Researcher: The binder, a nanobody, covers a patch of loops, strands and a short helical stretch on a bacterial NUDIX hydrolase.

The target sequence is: MNPPPVAAAPSATLVLLRDAPKGVEVLLVRRNRRLDFHGGAWVFPGGRIDDADRASGVGELDAARRAAVRELQEEAGLTVDPEPLLHVSTWTTPEIAPKRFRTLFFVARGDGAVQVDGGEIHDHRWIAPRVALEQQIAGELELPPPQHVTLLMIEPFASVDDVLDSVRASEPIDFTPRFVRSAGDPVCLYEGDAGYETGVLDAPGARHRLWLSAPQWRYERS

The starting nanobody is: QVQLVESGGGSVQPGGSLRLSCVVSGYTVRDFIVGWFRQVPGKGLEWVSGIIAEDGETYYADSVKGRFTISQDNAKNTVYLQMNSLKPEDTAMYYCAAVFSYSGSDFQLFYWGKGTQVTVSS

Here is the predicted structure of the unmutated complex.
């Protein structure tokens, strides 16, 4: 019998895409000063939705777009229009965590010279999804599950337009992990997985899960 | 690489006590939120207890309140779970897990130990 979940603070994240000679690149930024070892995780720009983002009584989605654009400007010095931002996924911190965020992820086209803020963000990279995933396997780069799964979703496409068309044609995907163990390895179960409510990995039916086994994570969605 | 190693499991009779340890290596425990989870074979993970190591705030599942105490020793880079008044239903594999507390997307990166068995039986 667990305590009720802590309320999840609303947040927004922007997957900024550009065309490059070898396909699509995404903008990753390196958070923070406290993570001297490994240099910290590489993440998409983003942050909390604040009161200014909700001005004029806009709905959650539009407030999140405003926050994503504002955070991009603050963290990377880049500007994009909020209207073209396409909602691709929502990542919510597990119900069991004592501190929680509900984060809307958007994709958009962008380019330009990045200027990191020097405070929370110390570095940046424009990187091909396949290169980032390979570096994660090699232990050279640390990606949280949202970055990992999002890079997997983008990697098959040759152009930003193809990514955007795919996102327009799809419904946004929900990710609120529930953890189980399999042969010592953790597994994240997500909404729609046949075992999501029970924690039973072998339950027959739909899959929506991430196997956190070294060296290569395995994402399933059917 | 961040690694978590649990120890202190074993067999005890009902009413007994055990203290579990979660030793963190590769990074300072102070910047983590650390939790204890348990699993009975064939069931999902159950959250047991958690500590926000930066400020020392502690949290407990209702099933263990008053019997279990989570604590930390930053000098040893270790989190403890003191388990008193143990019951047969506390029998499980106990895991520690740690997560950095940042913005929403990076708060999904959990590091897990391999577990330590606790068995409570007559």
């Amino acid at each position: 019998m667990n305590p009720p979940p802590v309320a999840a603070a609303p947040s927004a994240t922007l997957v900024l895409l550009r065309d490059a000679p070898k396909g699509v690149e995404v903008l990753l930024v390196r958070r923070n000063r406290r993570l001297d070892f490994h240099g910290g995780a590489w993440v998409f720009p983003g942050g909390r939705i604040d009161d200014a983002d909700r001005a004029s009584g806009v709905g959650e989605l539009d407030a999140a777009r405003r926050a994503a654009v504002r955070e991009l400007q603050e963290e990377a010095g880049l500007t994009v229009d909020p209207e073209p931002l396409l909602h691709v996924s929502t990542w919510t911190t597990p119900e069991i965590a004592p501190k929680r965020f509900r984060t809307l992820f958007f994709v958009a086209r962008g380019d330009g010279a990045v200027q990191v803020d020097g405070g929370e963000i110390h570095d940046h990279r424009w990187i091909a999804p396949r290169v980032a995933l390979e570096q994660q396997i090699a232990g050279e780069l640390e990606l949280p599950p949202p970055q990992h799964v999002t890079l997997l979703m983008i990697e098959p496409f040759a152009s930003v337009d193809d990514v955007l068309d795919s996102v327009r044609a799809s419904e946004p995907i929900d990710f609120t992990p529930r953890f189980v163990r399999s042969a010592g390895d953790p597994v994240c179960l997500y909404e729609g997985d046949a075992g999501y409510e029970t924690g039973v990995l072998d339950a027959p039916g739909a899959r929506h899960r991430l196997w956190l086994s070294a060296p290569q994570w395995r994402y399933e969605r059917s | 690489q961040v690694q978590l190693v649990e120890s202190g499991g074993g067999s005890v009779q009902p009413g007994g006590s055990l203290r579990l340890s979660c030793v963190v290596s590769g990074y300072t425990v102070r910047d983590f939120i650390v939790g204890w989870f348990r699993q009975v074979p064939g069931k999902g993970l159950e959250w047991v207890s958690g500590i926000i190591a930066e400020d020392g705030e502690t949290y407990y599942a209702d099933s263990v309140k008053g019997r279990f105490t989570i604590s930390q020793d930053n000098a040893k880079n270790t989190v403890y779970l003191q388990m008193n008044s143990l019951k047969p239903e506390d029998t499980a594999m106990y895991y520690c897990a740690a997560v950095f507390s940042y913005s929403g997307s990076d708060f999904q990166l959990f590091y897990w130990g391999k577990g330590t068995q606790v068995t409570v039986s007559s």

Numbering runs sequentially along each chain, not by an antibody scheme. How do the two meet?

Modeller: Every structure and effect I describe comes from computational prediction, not measurement. The binder's CDR1 lies near target F37, and its CDR2 beside target P98. CDR3 spreads across target R31, W91 to P94 and E142 to Q147, while the framework meets target I96, F179 and R181. Each variant is compared with the template, the best design so far.

Researcher: What is the expected affinity change for the variant with I52D and F110W?

Modeller: An increase, so it becomes the template. In CDR2, I52 rests against target P98, whereas D52 forms a salt bridge with target K99. In CDR3, the larger W110 keeps the phenylalanine's contacts with target P94 and F179 and adds A97. Both look helpful, but neither can be credited alone.

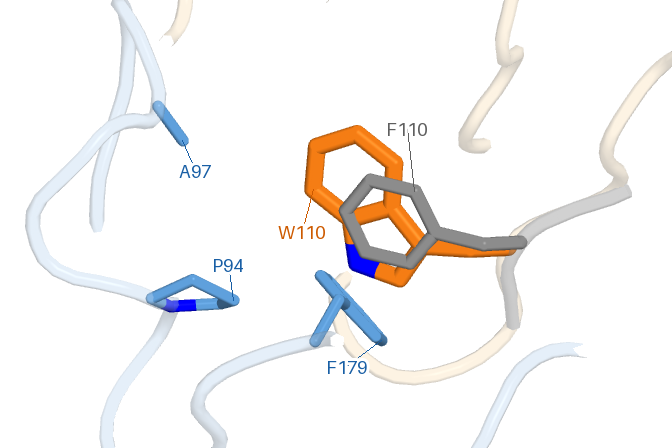
F110W beside target P94, A97 and F179, with the old side chain gray, the new one orange and target residues blue. Here and below, any dashes link polar atoms that lie close in one sampled model; some don't hold up in repeat predictions, and the text doesn't count them.

Researcher: Would L109S be worth keeping for binding purposes?

Modeller: No, predicted binding declines. In CDR3, L109 spans target E142, P144 and P145, but serine reaches only P144. Binder Q108 also loses its hydrogen bond to the backbone of target T92. Serine is probably too short for this site.

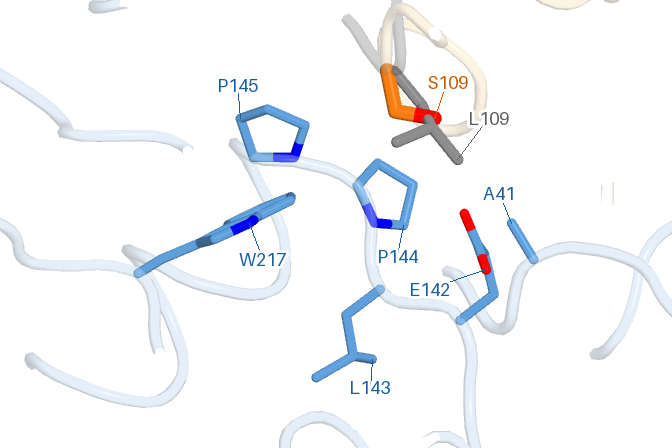
L109S with target E142, P144 and P145.

Researcher: Assess whether D52Y with Q108F damages binding.

Modeller: It does; modelled binding suffers. Y52 touches target K99 but cannot pair with its charge. In CDR3, F108 still meets target W91 and P146, but loses P177 and the T92 hydrogen bond, and the binder repositions. Either lost polar interaction could be responsible.

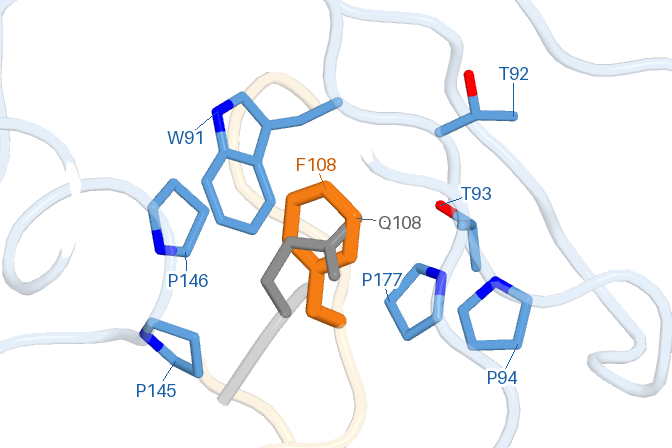
Q108F with target W91, T92, P146 and P177.

Researcher: Does the F107I variant bind less or more avidly than the template?

Modeller: Less avidly, by prediction. In CDR3, F107 lies against target T93, K99 and F101; isoleucine meets V43 and P144 instead. The binder settles differently, and its D106 loses a salt bridge to target R31. The branched side chain may disturb how the loop sits.

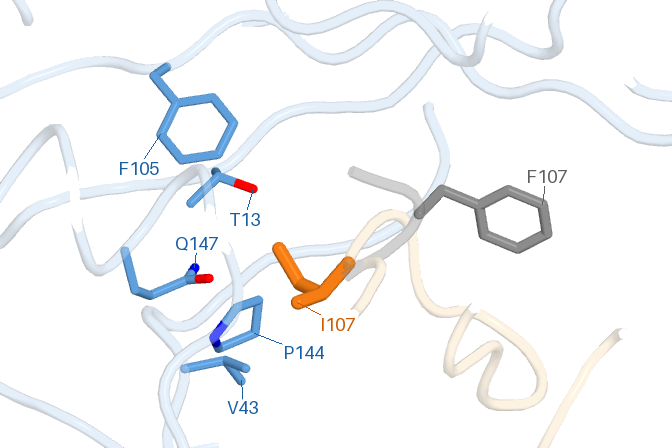
F107I with target V43 and P144, the old binder laid onto the new pose.

Researcher: Does the Y27F variant retain less affinity than the template?

Modeller: Yes, it is expected to retain less. In CDR1, Y27 touches target F37 and G39, while phenylalanine meets L35 instead. Only a hydroxyl is removed, so that group may help position the ring, although no hydrogen bond is evident.

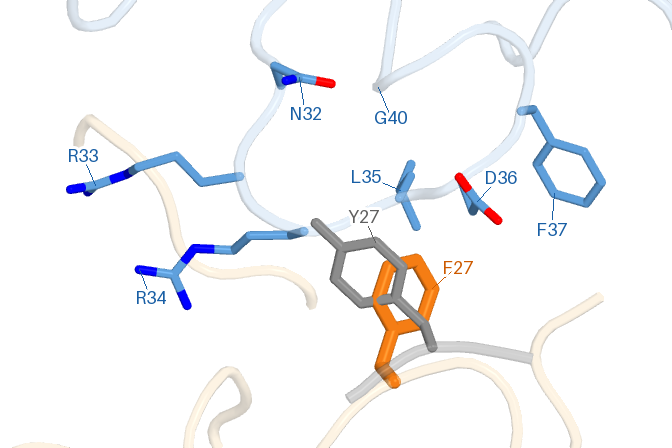
Y27F with target L35 and F37.

Researcher: Does Y102T improve complementarity at the interface?

Modeller: No, computed binding is about the same, and the template keeps Y102. This CDR3 tyrosine touches target R31 and R33, and threonine retains only R33. The ring's extra reach apparently adds little.

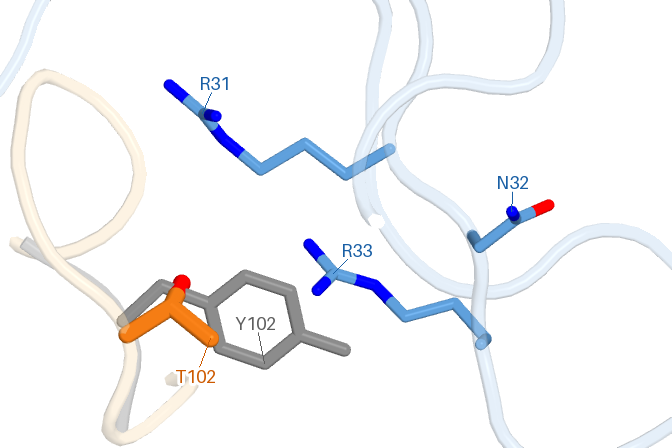
Y102T with target R31 and R33.

Researcher: What affinity change is expected for F107W?

Modeller: A decrease. Tryptophan keeps target K99 and F101 but loses T93. Farther away, binder L45 parts from target F179 and R181, and binder Y27 from target F37. The extra bulk may unsettle the wider interface.

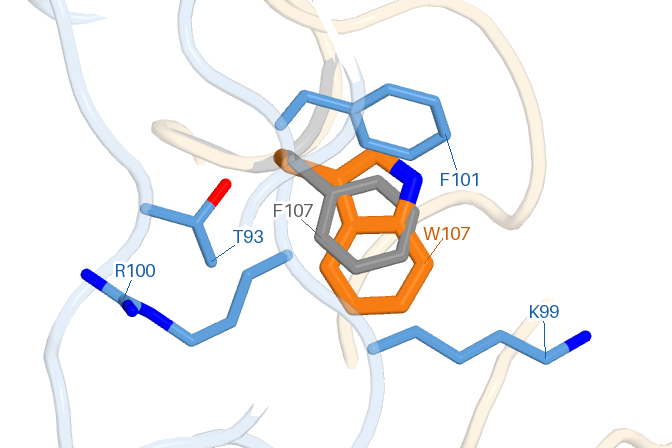
F107W with target T93, K99 and F101.

Researcher: If Y111E were adopted, would it be worth keeping?

Modeller: No, predicted binding declines sharply. In CDR3, Y111 leans on target E142 and hydrogen-bonds to it; glutamate makes no lasting contact. The binder moves, and its D106 loses the salt bridge to target R31. Repulsion between the two glutamates is a likely contributor.

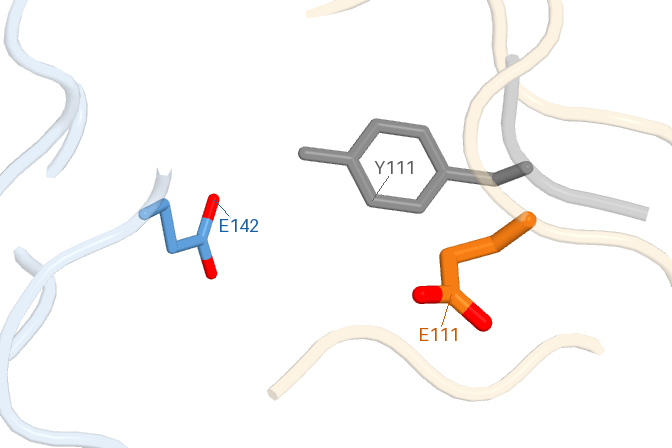
Y111E with target E142.

Researcher: Assess whether Y27T with T28F harms binding.

Modeller: It does; binding weakens in the model. Y27 touches target F37 and G39, and T28 touches target R34, but neither new residue reliably reaches the target. Moving the aromatic ring one place along CDR1 does not seem to substitute, though the two effects cannot be separated.

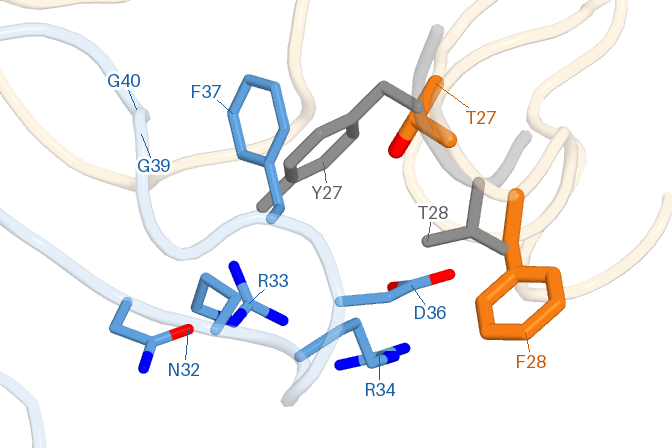
Y27T and T28F with target R34, F37 and G39.

Researcher: Does the L109N variant bind less or more avidly?

Modeller: About equally avidly, by prediction, so L109 stays. Asparagine keeps target P144, loses P145 and hydrogen-bonds to E142. Binder D106 trades its salt bridge with target R31 for a backbone hydrogen bond with T93. Unlike serine, asparagine still reaches E142, which may offset the lost hydrophobic contact.

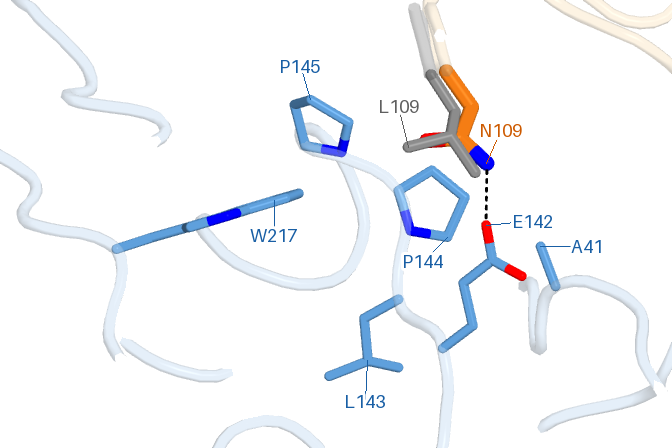
L109N with target E142, P144 and P145.

Researcher: Does the Y111I variant retain less affinity?

Modeller: Yes, less is predicted. Isoleucine cannot hydrogen-bond to target E142 and makes no persistent contact. Salt bridges from binder D31 to target R34 and binder D106 to target R31 also disappear. Since even an uncharged replacement costs something, the tyrosine's own interaction probably matters.

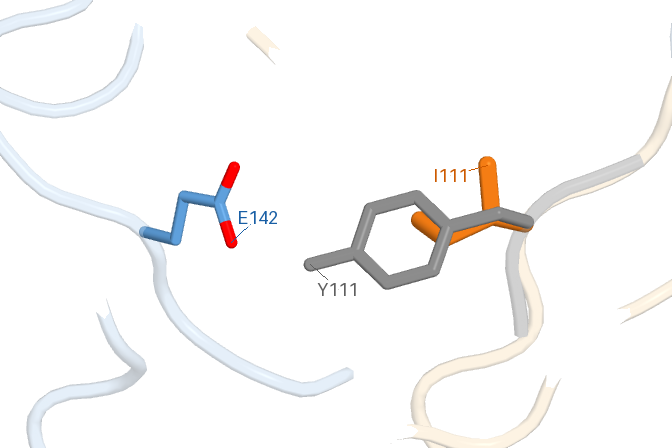
Y111I with target E142.

Researcher: Do Y59R and L109G together improve complementarity?

Modeller: No, modelled binding worsens. In CDR2, R59 keeps the tyrosine's contact with target P98 and adds hydrogen bonds to the backbone of target P3, P4, E95 and A97. G109, however, only grazes target P145, losing E142 and P144, and the binder shifts. The serine result makes glycine a plausible cause, but the arginine's own effect is unknown.

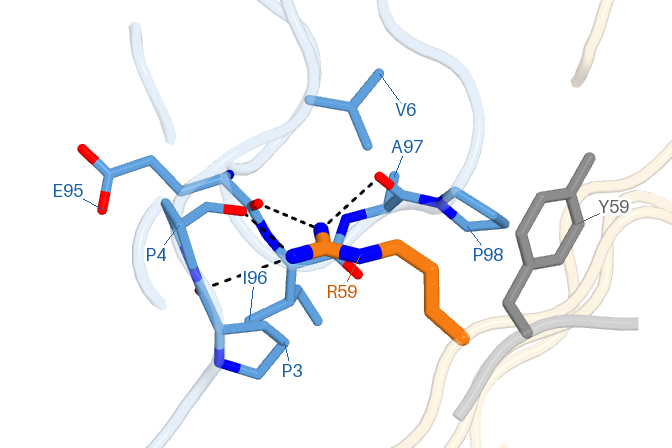
Y59R with target P3, P4, E95, A97 and P98.

Researcher: What is the expected affinity change for V99Y?

Modeller: An increase, and this variant becomes the template. In CDR3, V99 has no consistent contact with the target. Tyrosine reaches target T93 and A97 and hydrogen-bonds to the backbone of target K99. A long ring with a polar tip seems well suited to bridging to this loop.

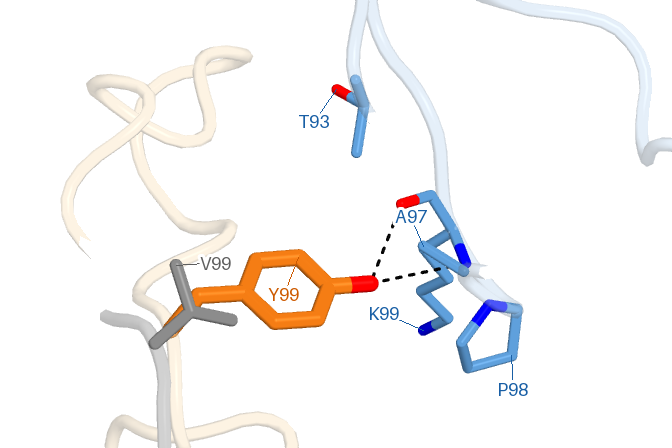
V99Y with target T93, A97 and K99.

Researcher: Would L109D be worth keeping?

Modeller: No, computed binding falls steeply. Aspartate holds target P144 but loses E142, and binder L45 separates from target F179 and R181. Asparagine, nearly the same shape, is tolerated in the earlier template, which points to the negative charge beside E142 as the problem.

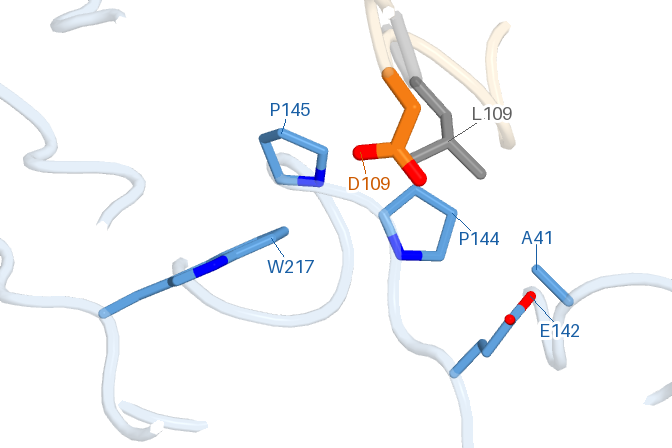
L109D with target E142 and P144.

Researcher: Assess whether D31Q damages binding.

Modeller: It does; predicted binding suffers. In CDR1, D31 touches target R33 and forms a salt bridge with R34, whereas glutamine only brushes target N32 and R34. Binder E54 also loses its salt bridge to target R33. This arginine-rich loop appears to favor an acidic partner.

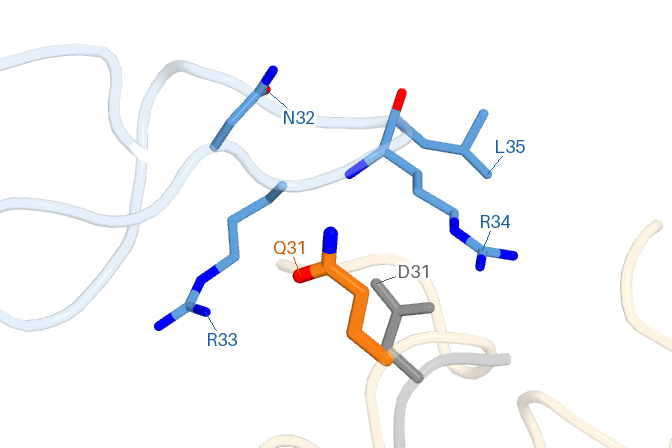
D31Q with target N32, R33 and R34.

Researcher: Does the variant with D31T and Y111H bind less or more avidly?

Modeller: Less avidly, in the model. T31 touches target R34 without the salt bridge, and H111 skims target E142 without the hydrogen bond. Both losses echo other replacements at these positions, but their shares here are unknown.

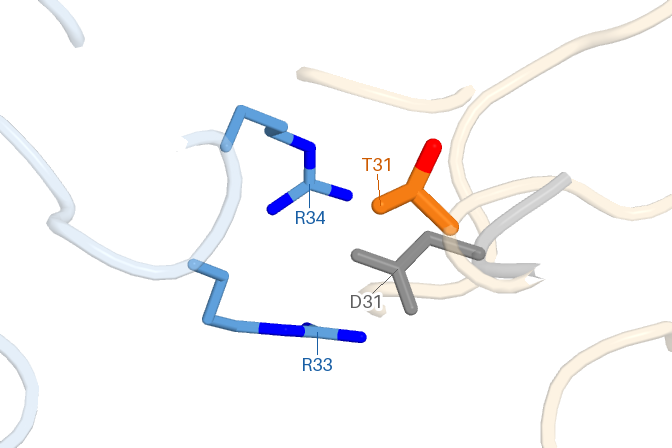
D31T with target R33 and R34.

Researcher: Does the F107A variant retain less affinity than the template?

Modeller: No, it is predicted to hold more, and it becomes the template. With binder Y99 present, F107 lies against target R31 and P144, away from its earlier partners. Alanine tucks against target F101, while binder S105 gains target V43 and binder W110 gains target I96, though binder E54 loses its salt bridge to target R33. A small side chain may let CDR3 settle as isoleucine and tryptophan do not. Those are modelled without Y99, however, so the benefit could depend on it.

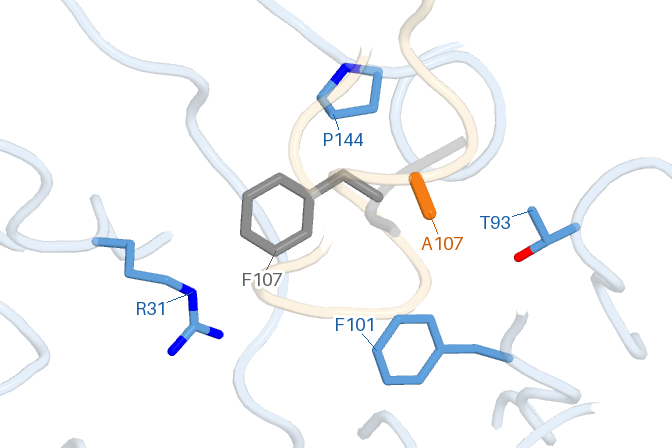
F107A with target R31, F101 and P144.

Researcher: Which design is best overall?

Modeller: The one carrying I52D, V99Y, F107A and F110W. It is predicted to bind far better than the start, with a confidently modelled interface.

Its sequence is: QVQLVESGGGSVQPGGSLRLSCVVSGYTVRDFIVGWFRQVPGKGLEWVSGIDAEDGETYYADSVKGRFTISQDNAKNTVYLQMNSLKPEDTAMYYCAAYFSYSGSDAQLWYWGKGTQVTVSS

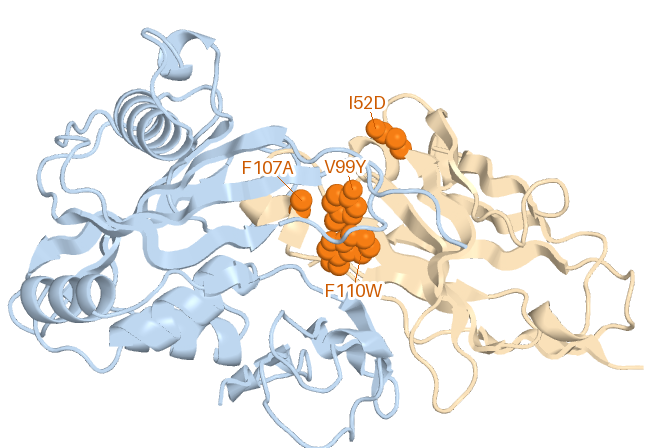
The whole final complex, with the target pale blue, the binder pale orange and side chains that differ from the start as orange spheres.

Researcher: What does this target want from a binder?

Modeller: The predictions favor acidic residues facing its basic ones: binder D31 at target R34 and, on less direct evidence, binder D52 at target K99 and D106 at target R31. They favor binder Y99 along the target's T93 to K99 loop, with a small residue at binder 107. Binder W110 covers the same loop and Q108 hydrogen-bonds to target T92, though neither position is changed alone.

Around target E142 and P144, they favor tyrosine at binder 111 and a neutral side chain with enough reach, leucine or asparagine, at binder 109. Binder 27 does best as tyrosine, while 102 tolerates threonine. The framework rests on target I96, F179 and R181, and its contribution is untested.

The predictions argue against shrinking binder 109 to serine, enlarging 107 or neutralizing 31, and most strongly against placing a negative charge near target E142.